The target was an RNA-binding protein, or possibly one domain of it, from a Candidatus Bathyarchaeota archaeon.

Target sequence: MRKTDRKSRGDLPTVRIGKRGITPSLIKEILKNLKKTGIVKVRILKTGFKDHTAEEIAMNIAEATDSNVTKMIGHTFTLRKAKR

Starting minibinder: MSKVERFAQRVIYVLVIIEIAVGDTLPSVLRIARRLKRIGRRYLRKRDPKAARRVLREFKRGLKRIKKEPKLEPFAPVIDRFLREADRLLAEQ

Computed backbone of the complex, before any changes:
Amino acid sequence: MRKTDRKSRGDLPTVRIGKRGITPSLIKEILKNLKKTGIVKVRILKTGFKDHTAEEIAMNIAEATDSNVTKMIGHTFTLRKAKR
Amino acid sequence: MSKVERFAQRVIYVLVIIEIAVGDTLPSVLRIARRLKRIGRRYLRKRDPKAARRVLREFKRGLKRIKKEPKLEPFAPVIDRFLREADRLLAEQ
Repeated sequence: MRKTDRKSRGDLPTVRIGKRGITPSLIKEILKNLKKTGIVKVRILKTGFKDHTAEEIAMNIAEATDSNVTKMIGHTFTLRKAKR
Repeated sequence: MSKVERFAQRVIYVLVIIEIAVGDTLPSVLRIARRLKRIGRRYLRKRDPKAARRVLREFKRGLKRIKKEPKLEPFAPVIDRFLREADRLLAEQ
């Protein structure tokens, strides 16, 4: 079985969680990128944390978007569409 | 953990995101999400297997109401997935 890696880290579509925090439009944007490319990088800006840790945000969003957290470094995490 | 307990945990994860996403703009949705979280957390704390059917039915009822909100359309896929899973789990109870 051959594993193809067509995306480098610098080319991944990236979604930012800023001062508006997590909104329905953010979820829609994440879903759109997962549908298009199967993978999306999410960056939590300083103003996007509020009362939650990066780990909490990643796990909760992954469940909401039917995806898995495949990488987490600092305030950035990567979601990959769950295989069905 | 039982299948229903793991499911309850996953529902709570999404209810947390829904609460954050609506903030104070949709009070009826917020009230429903908080009630379902309370139900799920109590179930996980008590771990009473006899409560599983009631918890699943409460989750279904509340999630259907939340799904009616047009502003939460991006959450419809995860809500639909949870409703199907709840039906499957109810058939097993």

All structures and outcomes described here were predicted by a model, and none was measured in an experiment.

The first candidate carried I17S in binder helix 1, where the isoleucine had rested against the target's I22 and N60. Compared with the starting design, it showed a gain in predicted affinity and became the baseline. The serine still touched target I22 and formed a hydrogen bond to the backbone of N60. Among other shifts, binder A21 gained a backbone-to-backbone hydrogen bond with target I22, while binder R81 lost its bond to the backbone of target E63. The smaller side chain may have let the helix settle closer.

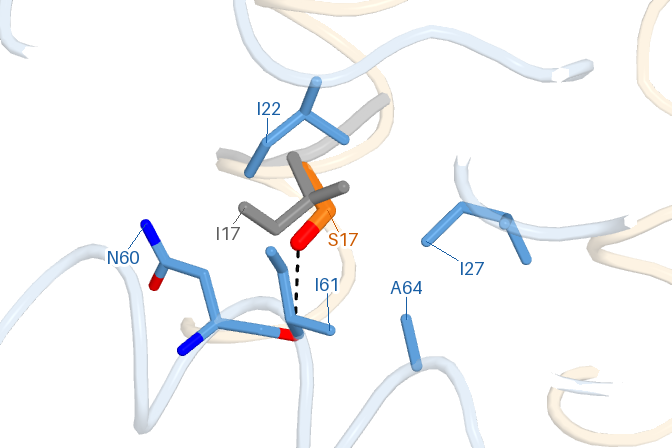
I17S, with the old side chain in gray, the new one in orange, and target residues I22, I27, N60, I61 and A64 in blue. Here and below, any dashes link polar atoms that lie close in one sampled model; the text counts only contacts that most of the models share.

I20S+A21V changed neighbours in helix 1. Binder I20 had contacted the target's I22 and H52, while A21, besides making its backbone bond, had lain against target T23 and P24. Under this variant, the modelled interaction was strongly disfavoured. No reliable bound arrangement emerged, and the pair alone could not show which edit was responsible.

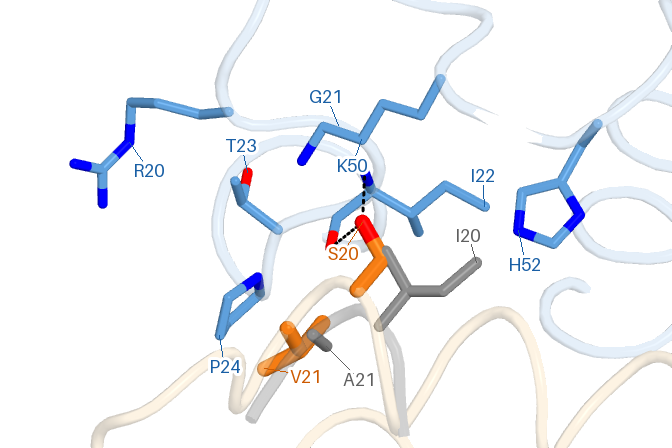
I20S+A21V beside target residues R20 to P24, K50 and H52.

A21V was then tried alone, replacing the alanine that sat against the target's I22 to P24 stretch. Predicted binding dropped sharply. The valine touched the same stretch, but the backbone hydrogen bond disappeared, and binder S17 lost contact with target I22. A branched side chain probably held the backbones apart, which could also have been enough to explain the preceding candidate.

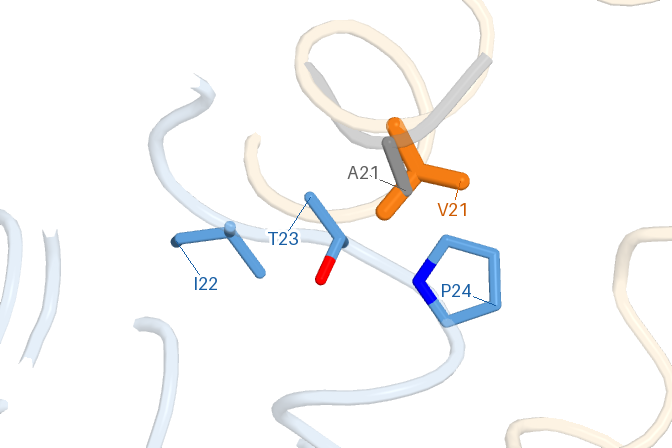
A21V with target residues I22, T23 and P24.

Y13M+V14I altered helix 1 where the tyrosine had spanned the target's M59, N60 and E63, and the valine had met E63. Relative to the baseline, this binder showed a large loss of computed affinity. It could not be placed on the target with confidence, leaving the cause unresolved.

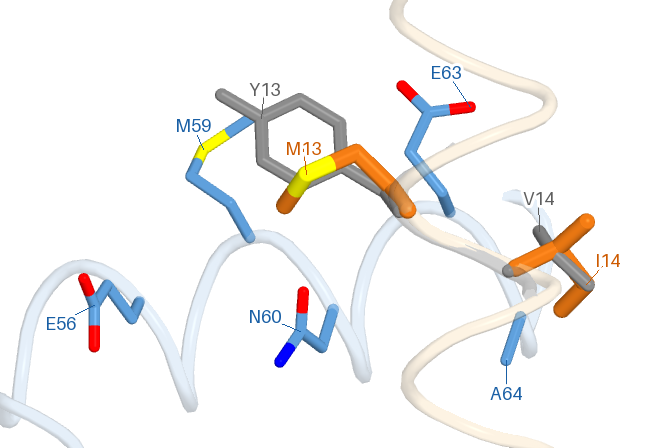
Y13M+V14I laid onto the baseline pose, near target E56, M59, N60, E63 and A64.

V78T put a hydroxyl into helix 4, where the valine had leaned on target A64. The interaction was predicted to be essentially unaffected, and the baseline kept its valine. The threonine preserved the contact and added a hydrogen bond to the backbone of target A64. Its similar shape likely maintained the fit, while the new bond may only have repaid the cost of taking a hydroxyl out of water.

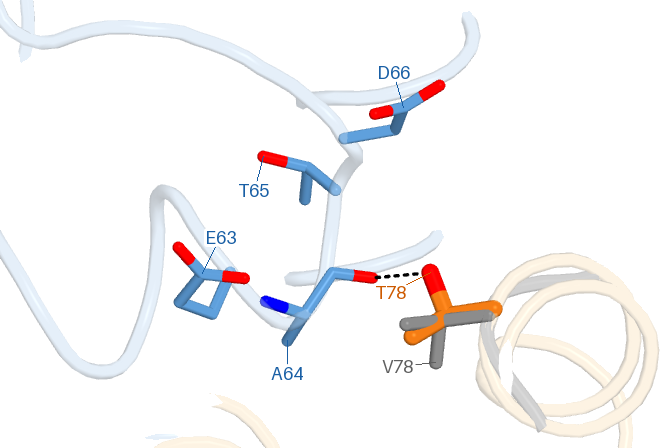
V78T alongside target residues E63 to D66.

S17K replaced the helix 1 serine that had touched target I22 and bonded to the backbone of N60. Given this edit, modelled binding fell steeply, and no dependable pose was found. With serine preferred to both isoleucine and lysine, the position appeared to have little room, and a partly buried charge may have added to the cost.

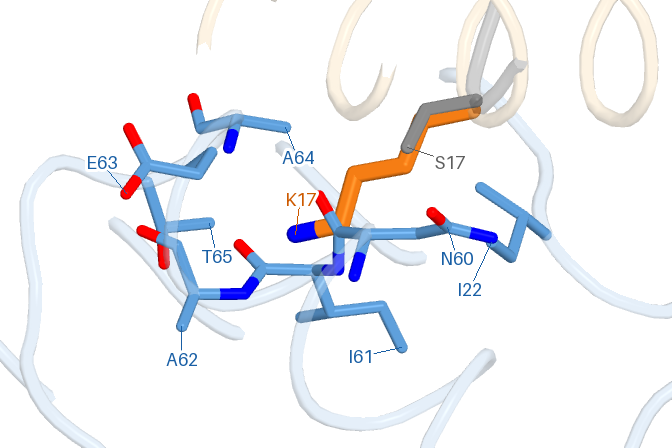
S17K laid onto the baseline pose, with target I22 and N60 to T65.

R10L removed a helix 1 arginine that had lain against target E63 and formed a salt bridge with it, though close to the like charge of target R84. The candidate showed far lower predicted affinity than the baseline. Its placement was uncertain, but leucine cannot pair with a carboxylate, and losing that pairing plausibly outweighed any relief from repulsion.

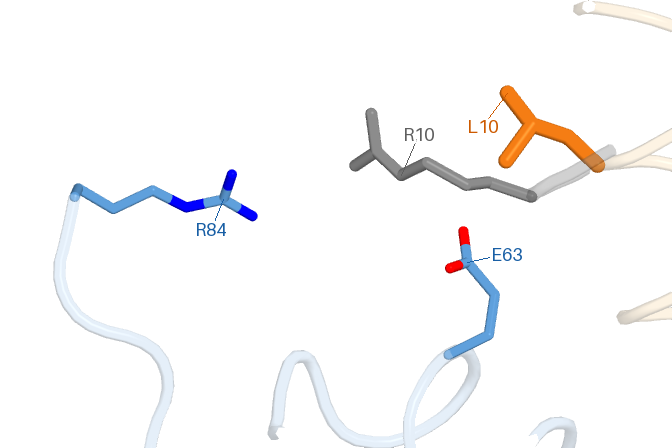
R10L with target E63 and R84.

R10T put a short polar residue in place of the same arginine, the partner of target E63. Here the computed interaction was heavily disfavoured, with no trustworthy pose. Polarity alone seemed a poor substitute for arginine's reach and positive charge.

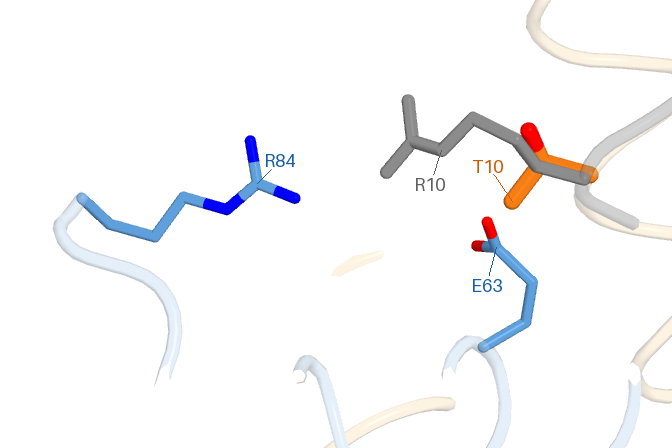
R10T with target E63 and R84.

V16H changed a helix 1 valine that had come into contact with target N60 after I17S. Expected binding dropped a long way. The larger ring may have crowded the interface, although there was no reliable complex in which to check this.

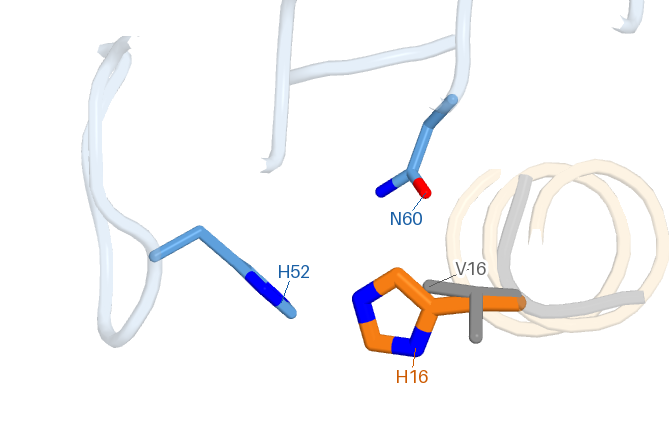
V16H laid onto the baseline pose, near target H52 and N60.

Y13R+Y43A replaced the helix 1 tyrosine lying across target M59, N60 and E63, together with a helix 2 tyrosine that had no consistent target contact. Against the baseline, this binder gained predicted affinity, and both edits were carried forward with I17S. R13 touched the same target residues as the tyrosine, and A43 made no lasting contact. Binder F82 now reached target E63, and binder R10 no longer sat near target R84. Extra positive charge near the glutamate may have helped, but neither edit was tested alone. Binder V16 lost its contact with target N60, and binder S17 its hydrogen bond there, suggesting that the serine's value lay more in its size than in that bond.

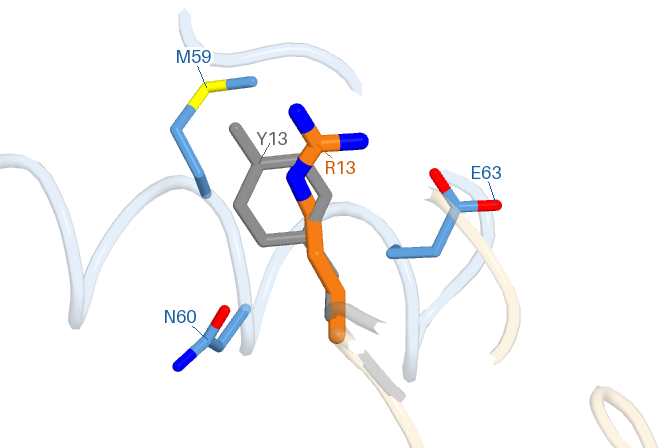
Y13R with target M59, N60 and E63.

R13K+F75I exchanged the new arginine, which had contacted target M59, N60 and E63, and a helix 4 phenylalanine that had rested on target I27 and A64. Under this variant, the predicted interaction was strongly disfavoured, and the binder had no well-defined position. Keeping a positive charge at position 13 was not sufficient in this pair, though the missing aromatic ring could equally have been the cause.

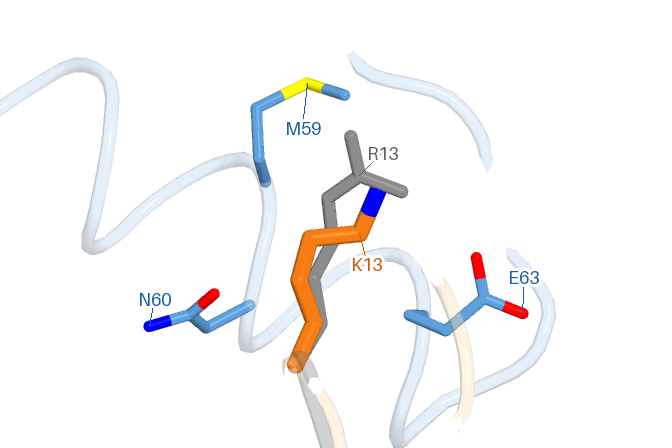
R13K laid onto the baseline pose, beside target M59, N60 and E63.

R10Y placed an aromatic ring where the helix 1 arginine had paired with target E63. Computed binding fell sharply. The tyrosine still touched the glutamate but made no salt bridge, and binder R13 lost its contacts with target M59 and N60. Together with the leucine and threonine results, this suggested that the charge pair mattered more than contact alone.

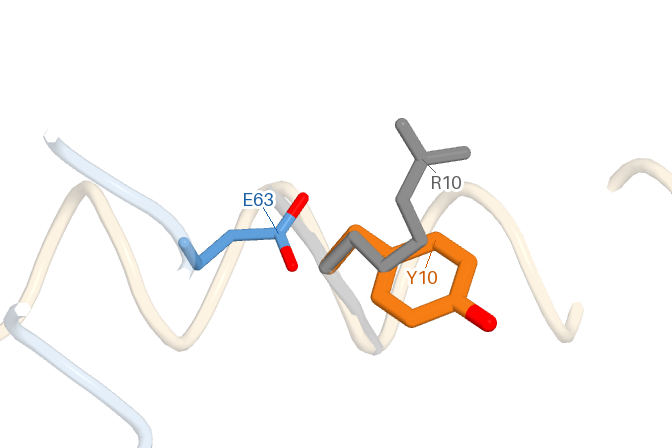
R10Y with target E63.

R10N+P74L combined another replacement of that salt-bridging arginine with an edit to the helix 4 proline, which had nestled against target P24, I27 and K28. Compared with the baseline, the candidate showed a large loss of modelled affinity. No credible pose resulted. Removing the arginine could have sufficed, so the leucine's effect remained unknown.

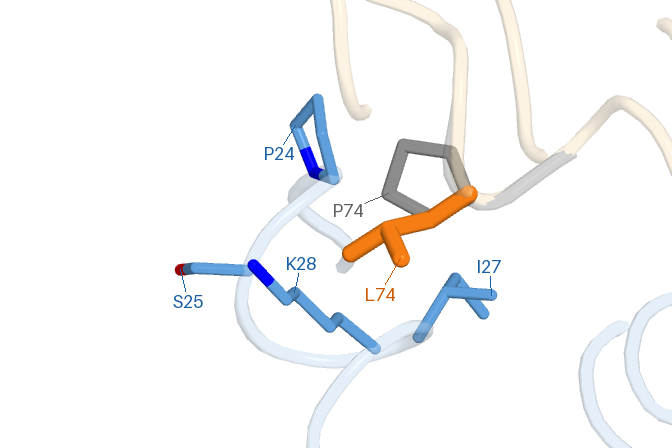
P74L laid onto the baseline pose, with target P24, S25, I27 and K28.

I20S+F75L trimmed hydrophobic side chains in helices 1 and 4. Binder I20 had met target I22 and H52, and binder F75 had met target I27 and A64. Interaction was predicted to be heavily disfavoured, and the bound arrangement was unclear. Reduced nonpolar contact was a plausible reason, but it could not be assigned to either edit.

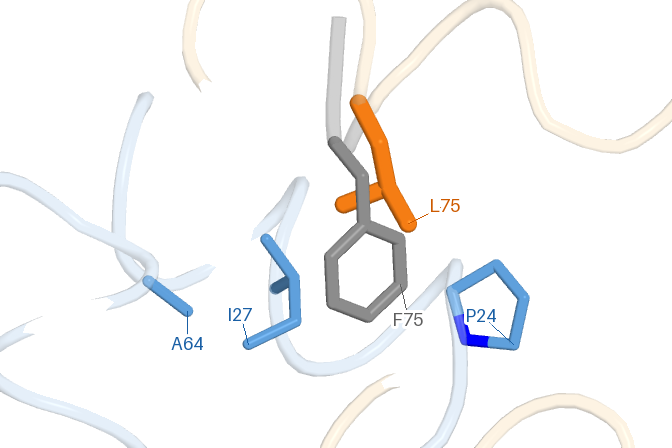
F75L laid onto the baseline pose, near target P24, I27 and A64.

V78F+R81N changed helix 4, where the valine had touched target A64 and the arginine had formed a salt bridge with target D66, near R84. Given these edits, expected binding dropped steeply, and the model could not settle on a pose. The ring may have been too large for a site that accepted valine and threonine, or the salt bridge may have been needed.

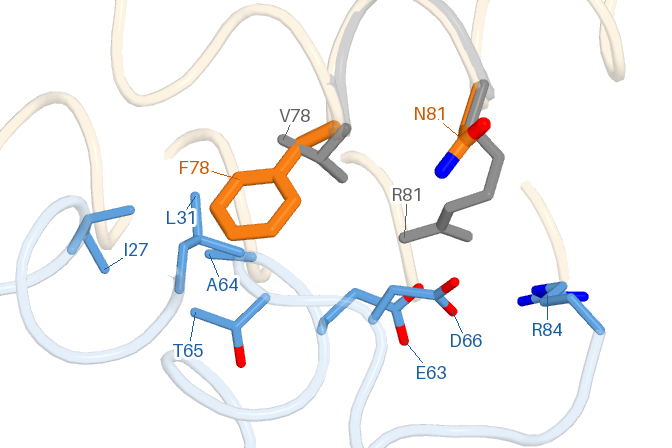
V78F+R81N laid onto the baseline pose, with target I27, L31, E63 to D66 and R84.

V78Q+F82L replaced the same valine beside target A64, along with the helix 4 phenylalanine that had contacted target E63. This binder showed much weaker predicted affinity than the baseline. Without a reliable pose, contacts offered no explanation. The result was consistent with limited space at binder position 78, but did not isolate it.

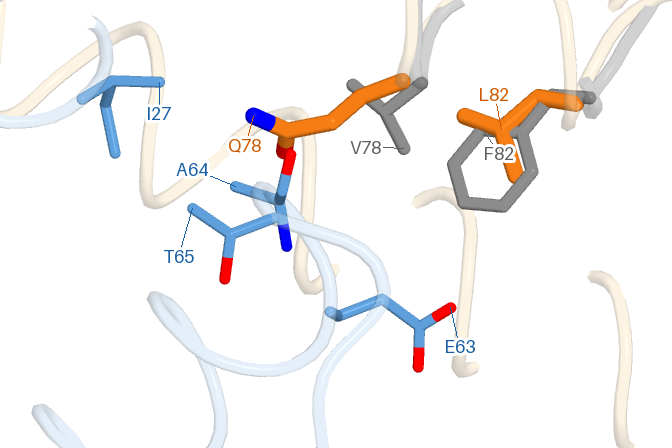
V78Q+F82L laid onto the baseline pose, beside target I27, E63, A64 and T65.

R10H+P74I substituted the helix 1 arginine paired with target E63 and the helix 4 proline set against target P24, I27 and K28. The modelled interaction was strongly disfavoured, with no convincing placement. Histidine is shorter than arginine and mostly uncharged at neutral pH, so it probably could not restore the salt bridge. The isoleucine's contribution could not be separated out.

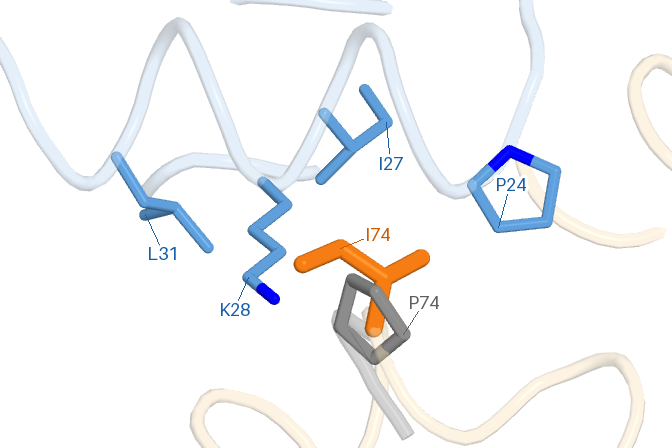
P74I with target P24, I27, K28 and L31.

The best design overall was I17S+Y13R+Y43A, which had a confidently modelled interface and was predicted to bind better than the starting design.

Final sequence: MSKVERFAQRVIRVLVSIEIAVGDTLPSVLRIARRLKRIGRRALRKRDPKAARRVLREFKRGLKRIKKEPKLEPFAPVIDRFLREADRLLAEQ

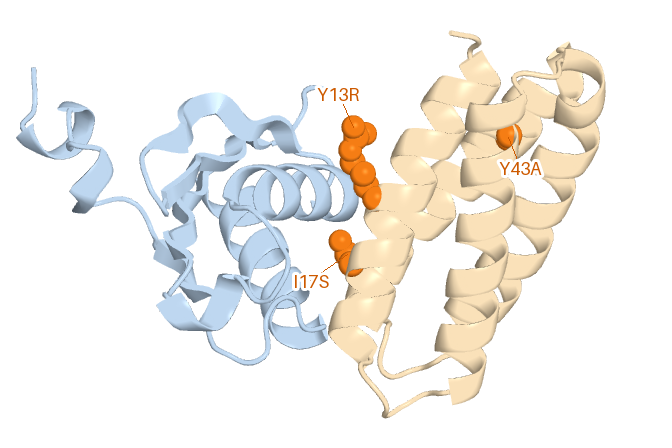
The whole final complex, with the target in pale blue, the binder in pale orange, and the side chains changed by I17S+Y13R+Y43A as orange spheres.

The predictions favoured a binder that met this target through helices 1 and 4, with positive charge facing the target's E63. Arginine at binder position 10 had the clearest support, since every replacement greatly weakened predicted binding. Arginine also suited position 13, although it arrived only together with Y43A. Near the target's I22 to P24 stretch, the preference was for small binder residues, serine at 17 and alanine at 21, apparently so that the backbones could approach and hydrogen-bond. Opposite target A64, binder position 78 accepted either valine or threonine.

The remaining interface came from the binder's nonpolar V14, I20, P74, F75 and F82, and from its R81 pairing with target D66. Keeping these was the choice the predictions supported, though each was changed only as part of a pair. The edits to avoid, on the same computed evidence, were those that removed the arginine at binder position 10 or added bulk at 16, 17 or 21, and possibly at 78.